The starting design is a 93-residue minibinder modelled against a putative short chain dehydrogenase from Leptomonas pyrrhocoris. It lays its third strand alongside a target strand and rests a helix on either side. All structures and binding effects here come from computer prediction, not laboratory measurement.

Target sequence: MSHELINKIAFITGAGAGLGRGISELCFERGCSVFLADVNGASVEKLAVTLNAGKHAVEGQRAVAAALDVSNEQQWTTVVDACKSAFGRIDILVCDAGWHAMAPLEHVTLDIWNRMMNINAFGVLLGMRTVAPLMKA

Starting binder: DDFDEDDIEVFDEDDTLEEVFEKLFKRAQEKLEEDENAVVGVAAILPDDDDDDNGYIVIQGFHNEDDDEDDEKEAAKSFLEFMEKAVEIVENS

A model of the two together, with the target as the first chain:
């Protein structure tokens, strides 16, 4: 049994579907508390209810959800404040949201691909900038 | 499946966030060009001037789009193993 994730706080974007959802479920299974963010608020709220009702690896671990468009600075501020209220810190930031939004590969030139990646990188930069004070706590 | 410690970037205080992301994205793109089915995780450890043991774990997930549920479970397991190794590196540094 690995110790590395026990009692860690993981903030996960793109948590409502796909890889982000899978990562969220496995982190919780390994003892993380998870803050689940996705533009689809209903999807992450359902996941949080499911995880909280299920098996806990660590007493007191919790899942908390919020809607978040990673390109929206105001939403980042609101959601990080909610995470601070819930957990007081962030140990791990997982940024997966932008990748799913860019997946129509058969119509994408290299130039369009690079522009889409630059836009999603801005969302990750906003996330890192907004959460950094909480990760230092 | 192959985790490489070279996928973990340790940056100093002179690096900008844009430089960090450029290196992370370039590395992820290189991995996907080698194996289009790769699950790529990249982590950055950002130094903190006020504490010798401080670091941040930023993990960027990359994968080729495929909504097959079995492939998603396997990719998530591989990414979790990468996360555990990244945490171990930060805590032992």
């Amino acid at each position: 049994m690995s110790h590395e994730l026990i009692n860690k706080i993981a903030f996960i974007t793109g948590a409502g579907a796909g890889l982000g959802r899978g990562i969220s479920e496995l982190c919780f299974e390994r003892g993380c508390s998870v803050f689940l963010a996705d533009v689809n608020g209903a999807s992450v709220e359902k996941l949080a209810v499911t995880l909280n009702a299920g098996k806990h690896a660590v007493e007191g671990q919790r899942a908390v959800a919020a809607a978040l468009d990673v390109s929206n600075e105001q939403q980042w501020t609101t959601v990080v404040d909610a995470c601070k209220s819930a957990f007081g810190r962030i140990d791990i930031l997982v940024c997966d949201a932008g990748w799913h939004a860019m997946a129509p590969l058969e119509h994408v030139t290299l130039d369009i691909w690079n522009r889409m990646m630059n836009i999603n990188a801005f969302g990750v930069l906003l996330g890192m900038r907004t959460v950094a004070p909480l990760m230092k706590a | 499946d192959d985790f490489d410690e070279d996928d973990i970037e340790v940056f100093d205080e002179d690096d900008t966030l844009e430089e960090v992301f450029e290196k992370l994205f370039k590395r992820a793109q290189e991995k996907l060009e080698e194996d289009e089915n790769a699950v790529v995780g990249v982590a950055a450890i950002l130094p903190d001037d006020d504490d010798d043991d401080n670091g941040y774990i930023v993990i960027q997930g990359f994968h080729n789009e495929d909504d097959d549920e079995d492939d998603e479970k396997e990719a998530a397991k591989s990414f979790l193993e990468f996360m555990e190794k990244a945490v171990e590196i930060v805590e032992n540094s």

The binder's Ile57, Ile59 and Gly61 form backbone hydrogen bonds with the target's Leu93 and Cys95. Its first helix covers the target from Met117 to Met128, while its second lies against Ile23, Leu26, Cys27 and Arg30.

Each candidate is compared with its parent, the best design so far. Changes are always in the binder, and the partners they touch belong to the target.

## Position 84

True or false: p.Glu84Asp is expected to cost the binder some binding.

Prediction: True, binding is lost. In the second helix, Glu84 packs against the target's Glu4 and Leu5 and forms a salt bridge with Arg30. Aspartate keeps the charge but may be too short to bridge well. The candidate cannot be placed reliably, so that remains an inference.

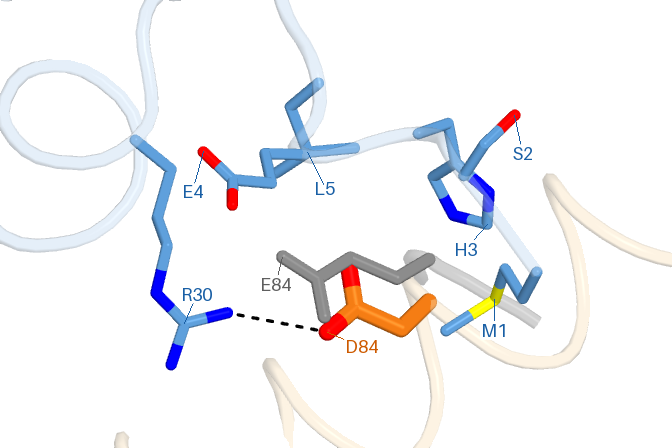
The p.Glu84Asp change near Glu4, Leu5 and Arg30, with the old side chain gray, the new one orange and target residues blue. Throughout, dashed lines are the polar contacts of just the one model drawn; some don't hold up in repeat predictions, and the text doesn't count them.

## Positions 32, 48, 56 and 80

With p.Leu32Phe, p.Asp48Thr, p.Tyr56Gln and p.Leu80Met, is predicted binding increased, decreased or unchanged?

Prediction: Essentially unchanged, so the parent stays. Phe32 settles against the target's Trp99 and Trp113, and Gln56 adds a hydrogen bond to Ala132's backbone. Thr48 gives up a faint touch on Lys136, while Met80 trades Leu5 and Arg30 for Ile23. Gains and losses may cancel.

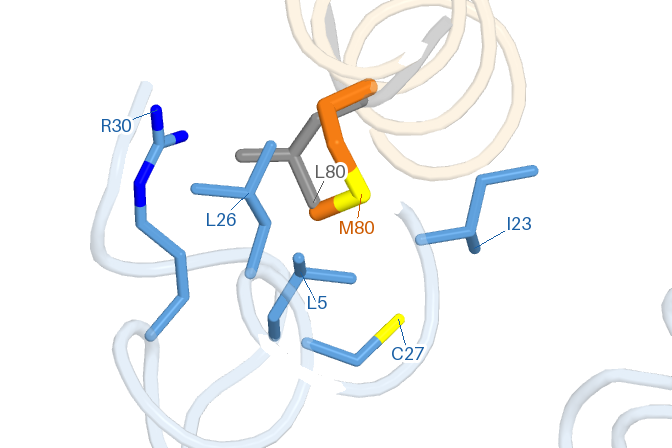
The p.Leu80Met change among Leu5, Ile23, Leu26, Cys27 and Arg30.

## Positions 62 and 76

Do p.Phe62Asn and p.Ala76Leu leave the modelled binding better or worse?

Prediction: Much worse, with no dependable placement. The parent's Phe62 rests on the target's Trp99, and Ala76 sits against Gly22 and Ile23. Losing the aromatic ring, crowding a snug helix contact, or both could be responsible.

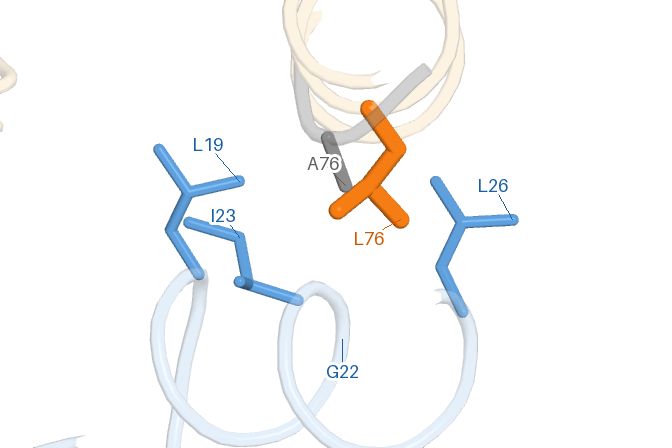
The p.Ala76Leu change beside Leu19, Gly22, Ile23 and Leu26.

## Positions 25, 64, 65 and 83

What should p.Phe25Tyr, p.Asn64Gln, p.Glu65Ser and p.Met83Ile do to complex formation?

Prediction: Little or nothing. Tyr25 keeps the target's Met117 but lets go of Ala121, and Ile83 keeps Ile92 but leaves Cys27 and Val94. The loop changes swap a glancing contact with His100 for one with Met102. The contacts don't explain why thinner packing is tolerated.

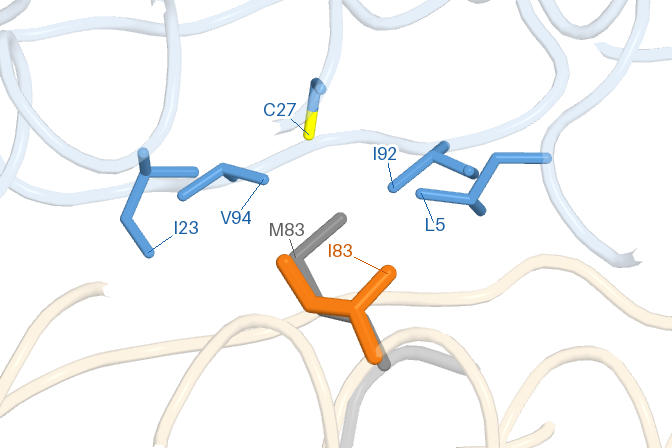
The p.Met83Ile change near Cys27, Ile92 and Val94.

## Positions 72 and 84

Should a candidate with p.Glu72Ser and p.Glu84Lys be expected to bind worse than the parent?

Prediction: Yes, far worse, and its position is uncertain. Lysine puts a positive charge where Glu84 pairs with the target's Arg30, so repulsion is plausible. Serine also shortens the side chain resting on Gly18, and the two effects cannot be separated.

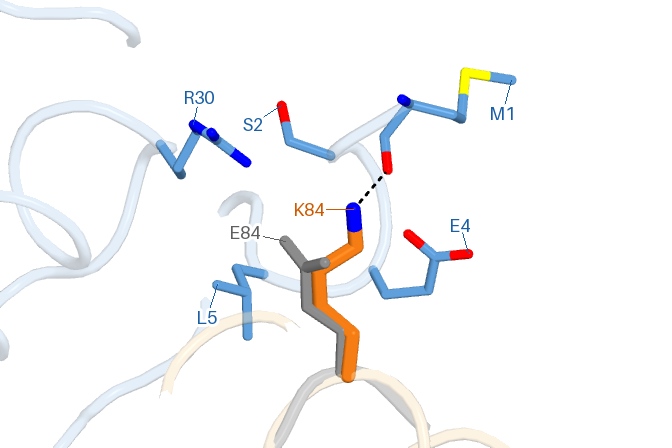
The p.Glu84Lys change near Glu4, Leu5 and Arg30.

## Positions 21 and 91

True or false: p.Phe21Tyr with p.Glu91Met weakens predicted binding.

Prediction: True, and no trustworthy arrangement emerges. The binder's Phe21 lies on a greasy patch of Val124, Leu125 and Met128, which may not welcome a hydroxyl. Methionine, meanwhile, cannot reproduce Glu91's salt bridge to the target's Lys8.

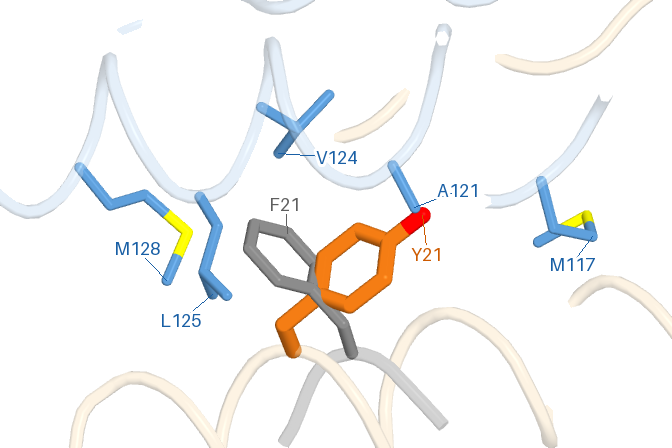
The p.Phe21Tyr change facing Ala121, Val124, Leu125 and Met128.

## Position 61

How would you classify the computed effect of p.Gly61Val on binding: increased, decreased or unchanged?

Prediction: Greatly increased, and this candidate becomes the parent. Val61 keeps glycine's backbone hydrogen bond to the target's Cys95. Along the same strand, the binder's Ile57 gains a backbone bond to Asp91 and packing on Ile92, and Val58 meets Leu93, although Met83 in the second helix loses Val94.

Glycine is flexible, whereas beta-branched valine favors an extended backbone. The gain probably comes from a steadier strand that pairs over a longer stretch.

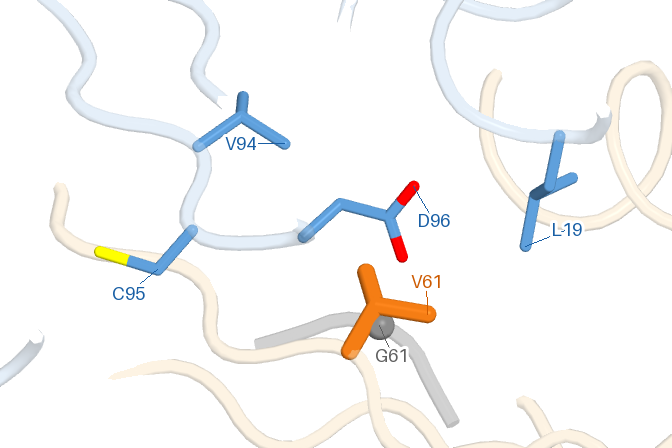
The p.Gly61Val change beside Leu19, Val94, Cys95 and Asp96.

## Positions 17, 18, 60 and 75

Is modelled binding better or worse with p.Leu17Ile, p.Glu18Gln, p.Gln60Lys and p.Ala75Pro?

Prediction: Worse. Ile17 keeps its partners, but Gln18 loses both the target's Leu125 and the salt bridge to Arg129. Lys60 moves a hydrogen bond from Cys95's backbone to Ala97's. Pro75 still only grazes Leu19, though proline may strain the second helix. No single cause is isolated.

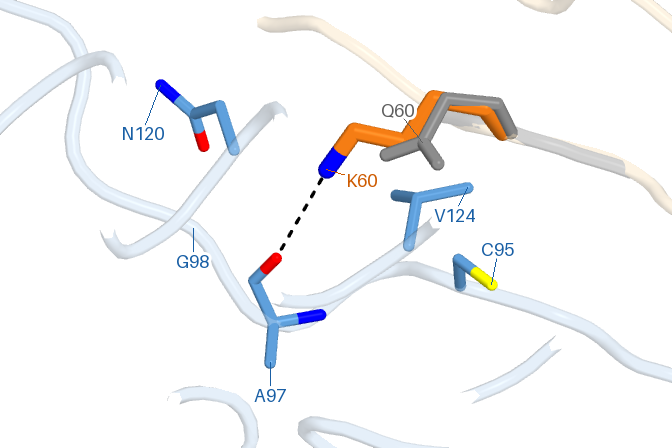
The p.Gln60Lys change near Cys95, Ala97 and Val124.

## Positions 25 and 57

How might p.Phe25Met and p.Ile57Met affect complex formation?

Prediction: It is strongly disfavored. Met25 loses hold of the target's Met117. Met57 retains Ile92 and the backbone bond to Leu93, but drops the bond to Asp91. Removing a beta-branched residue may fray the strand pairing, though either change could contribute.

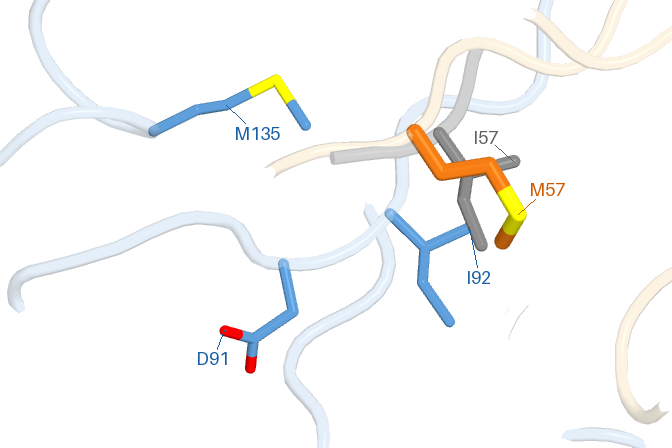
The p.Ile57Met change beside Asp91, Ile92 and Met135.

## Positions 18, 21, 58 and 79

Would we expect weaker binding from p.Glu18Met, p.Phe21Tyr, p.Val58Ile and p.Phe79Trp?

Prediction: Yes, much weaker, with no convincing fit. Met18 removes the charge that pairs with the target's Arg129, and Tyr21 again brings a hydroxyl to a nonpolar patch. Ile58 adds bulk by Leu93, Met128 and Met135, as does Trp79 by Ile23 and Val94. Crowding is one possible explanation.

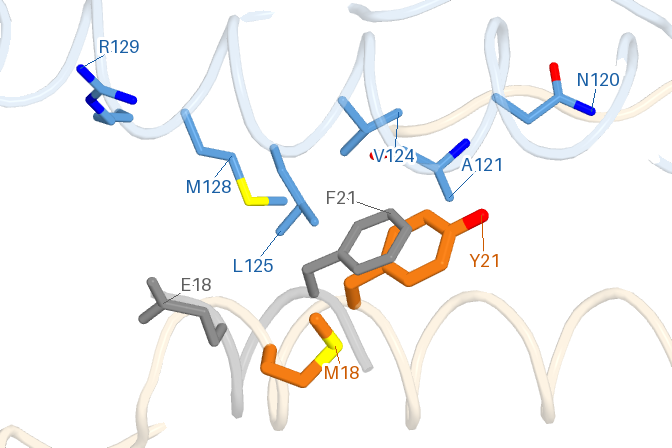
The p.Phe21Tyr and p.Glu18Met changes near Val124, Leu125, Met128 and Arg129.

## Positions 49 and 56

True or false: p.Asp49Pro with p.Tyr56Leu should reduce predicted binding.

Prediction: False; binding improves, and both changes carry forward. Pro49 surrenders a loop salt bridge to the target's Lys136. Where Tyr56 lies on Met135 and Lys136, Leu56 nestles among Ile90, Ile92, Val131 and Met135. That hydrophobic fit may outweigh the lost bridge, although proline could also help by stiffening the loop.

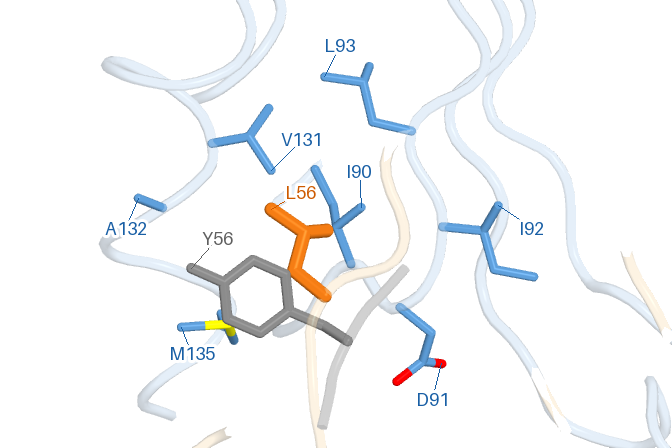
The p.Tyr56Leu change among Ile90, Ile92, Val131 and Met135.

## Positions 56 and 79

Do p.Leu56Trp and p.Phe79Tyr increase, decrease or preserve computed binding?

Prediction: They decrease it sharply. Trp56 touches the target's Met128 and Met135 but abandons Ile90, Ile92 and Val131, and the neighboring backbone bond to Asp91 disappears. Tyr79 keeps Ile23 but loses Val94. Either larger side chain may be a poor fit for its nonpolar niche.

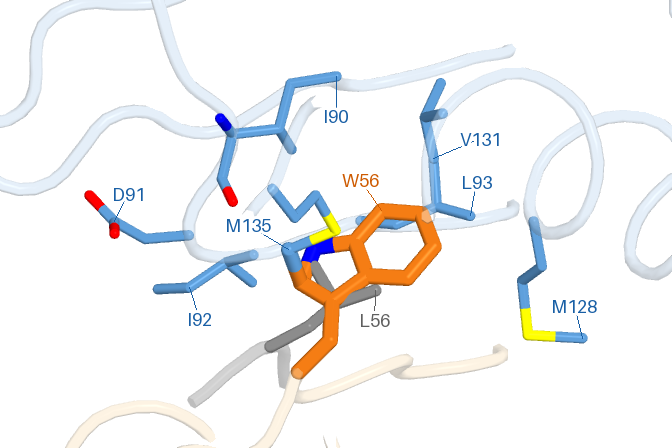
The p.Leu56Trp change near Ile90, Ile92, Met128, Val131 and Met135.

## Positions 29 and 33

Is the binder expected to do better or worse with p.Gln29Arg and p.Glu33His?

Prediction: Neither; binding looks about equal, and the parent stays. Neither original residue holds the target steadily. Arg29 reaches Trp113 and His33 remains free, while the binder's Glu18 loses its bridge to Arg129. This end of the first helix seems permissive.

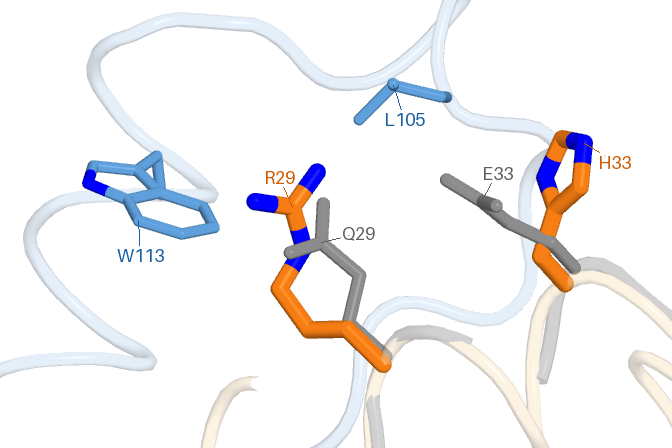
The p.Gln29Arg and p.Glu33His changes, shown with Leu105 and Trp113.

## Positions 21 and 47

What is the likely effect of p.Phe21Ile and p.Pro47Ala on complex formation?

Prediction: It is largely unaffected, so neither change is kept. Ile21 covers the target's Ala121, Val124 and Met128 as phenylalanine does, and adds Leu125. Ala47 loses only a brush with Met135. Position 21 appears to need a nonpolar side chain, but not necessarily a ring.

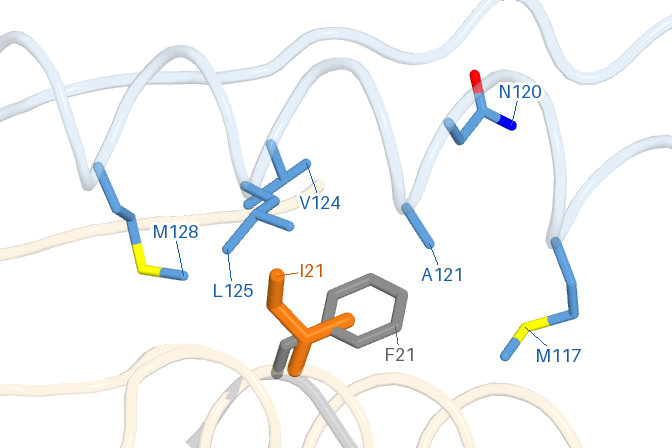
The p.Phe21Ile change against Ala121, Val124, Leu125 and Met128.

## Positions 25, 54, 63 and 75

Should p.Phe25Gln, p.Asn54Asp, p.His63Tyr and p.Ala75Ile make predicted binding worse?

Prediction: No, it should be better, and this becomes the parent. Gln25 preserves contact with the target's Ala121. Asp54 forms a salt bridge with Arg89, despite the like-charged Asp91 nearby. Tyr63 keeps Leu19 and exchanges a hydrogen bond to Asp96 for packing on His100, while Ile75 turns a marginal touch on Leu19 into steady packing. Fuller coverage of Leu19 and the new bridge are plausible contributors, but the credit belongs to the group.

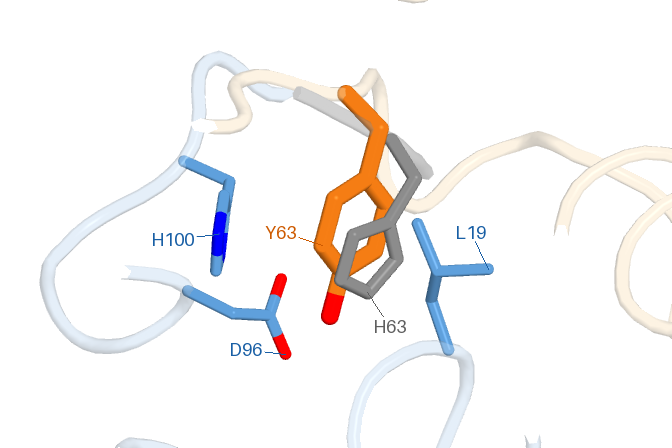
The p.His63Tyr change beside Leu19, Asp96 and His100.

## Positions 25, 48, 65 and 79

True or false: p.Gln25Glu, p.Asp48Glu, p.Glu65Arg and p.Phe79Gly cost the binder some modelled binding.

Prediction: True, a great deal. The binder shifts, and none of the new residues holds a lasting contact. Position 25 leaves the target's Ala121, 48 slips off Met135, 65 leaves His100, and 79 leaves Ile23 and Val94. Glycine is a natural suspect, since it removes a large hydrophobic side chain and tends to loosen helices, but it is not tested alone.

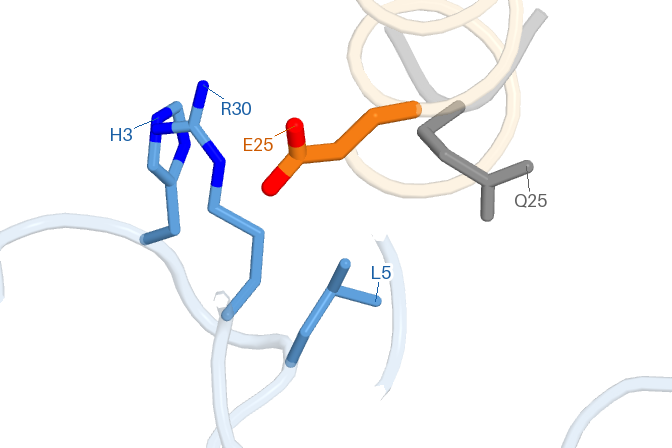
The p.Gln25Glu change, with the old binder overlaid on the new pose and the target's His3, Leu5 and Arg30 drawn.

## Positions 10 and 48

With p.Val10Glu and p.Asp48Arg, is expected binding increased, decreased or unchanged?

Prediction: About unchanged, so the parent stays. Position 10 has no steady partner before or after. Arg48 replaces a light touch on the target's Met135 with a salt bridge to Asp91 and a hydrogen bond to Ile90's backbone. It also approaches Arg89, whose positive charge may offset those gains.

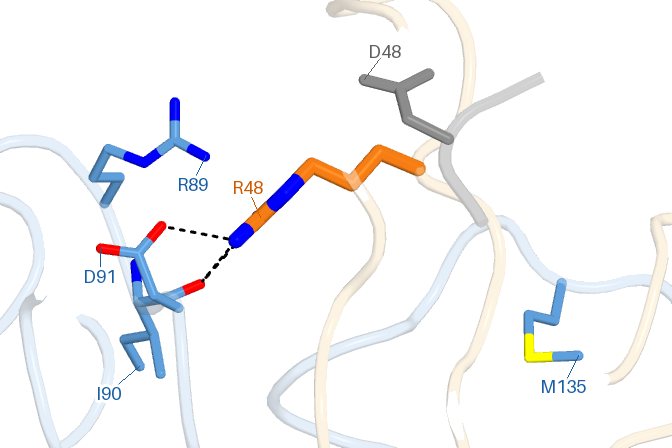
The p.Asp48Arg change near Arg89, Ile90, Asp91 and Met135.

## What this target wants

The best design carries p.Phe25Gln, p.Asp49Pro, p.Asn54Asp, p.Tyr56Leu, p.Gly61Val, p.His63Tyr and p.Ala75Ile. It is predicted to bind far better than the start, with a confidently modelled interface.

Final binder: DDFDEDDIEVFDEDDTLEEVFEKLQKRAQEKLEEDENAVVGVAAILPDPDDDDDGLIVIQVFYNEDDDEDDEKEIAKSFLEFMEKAVEIVENS

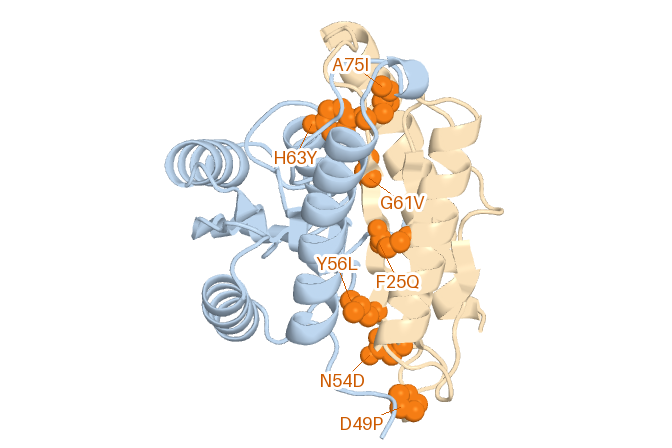
The final complex, with the target pale blue, the binder pale orange and side chains that differ from the start as orange spheres.

Above all, the predictions favor a firm binder strand paired with the target's Asp91, Leu93 and Cys95, using beta-branched residues at 57, 59 and 61. Valine at 61 is the only improvement traced to a single change.

Around that strand, they favor well-sized hydrophobic side chains: leucine at 56 near the target's Val131, phenylalanine or isoleucine at 21 over Val124 and Met128, and phenylalanine at 79 against Ile23 and Val94. Tyr63 and Ile75 cover Leu19, with small Ala76 against Gly22. At the edges, glutamate at 84 suits the target's Arg30, while the binder's Glu91 and Asp54 meet Lys8 and Arg89.

The models argue against shortening Glu84. Less directly, since these changes come in groups, they discourage reversing its charge, putting tyrosine at 21, methionine at 57 or tryptophan at 56, enlarging Ala76, and replacing Phe79. Extra peripheral contacts, such as those from arginine at 29 or 48, bring no clear predicted benefit.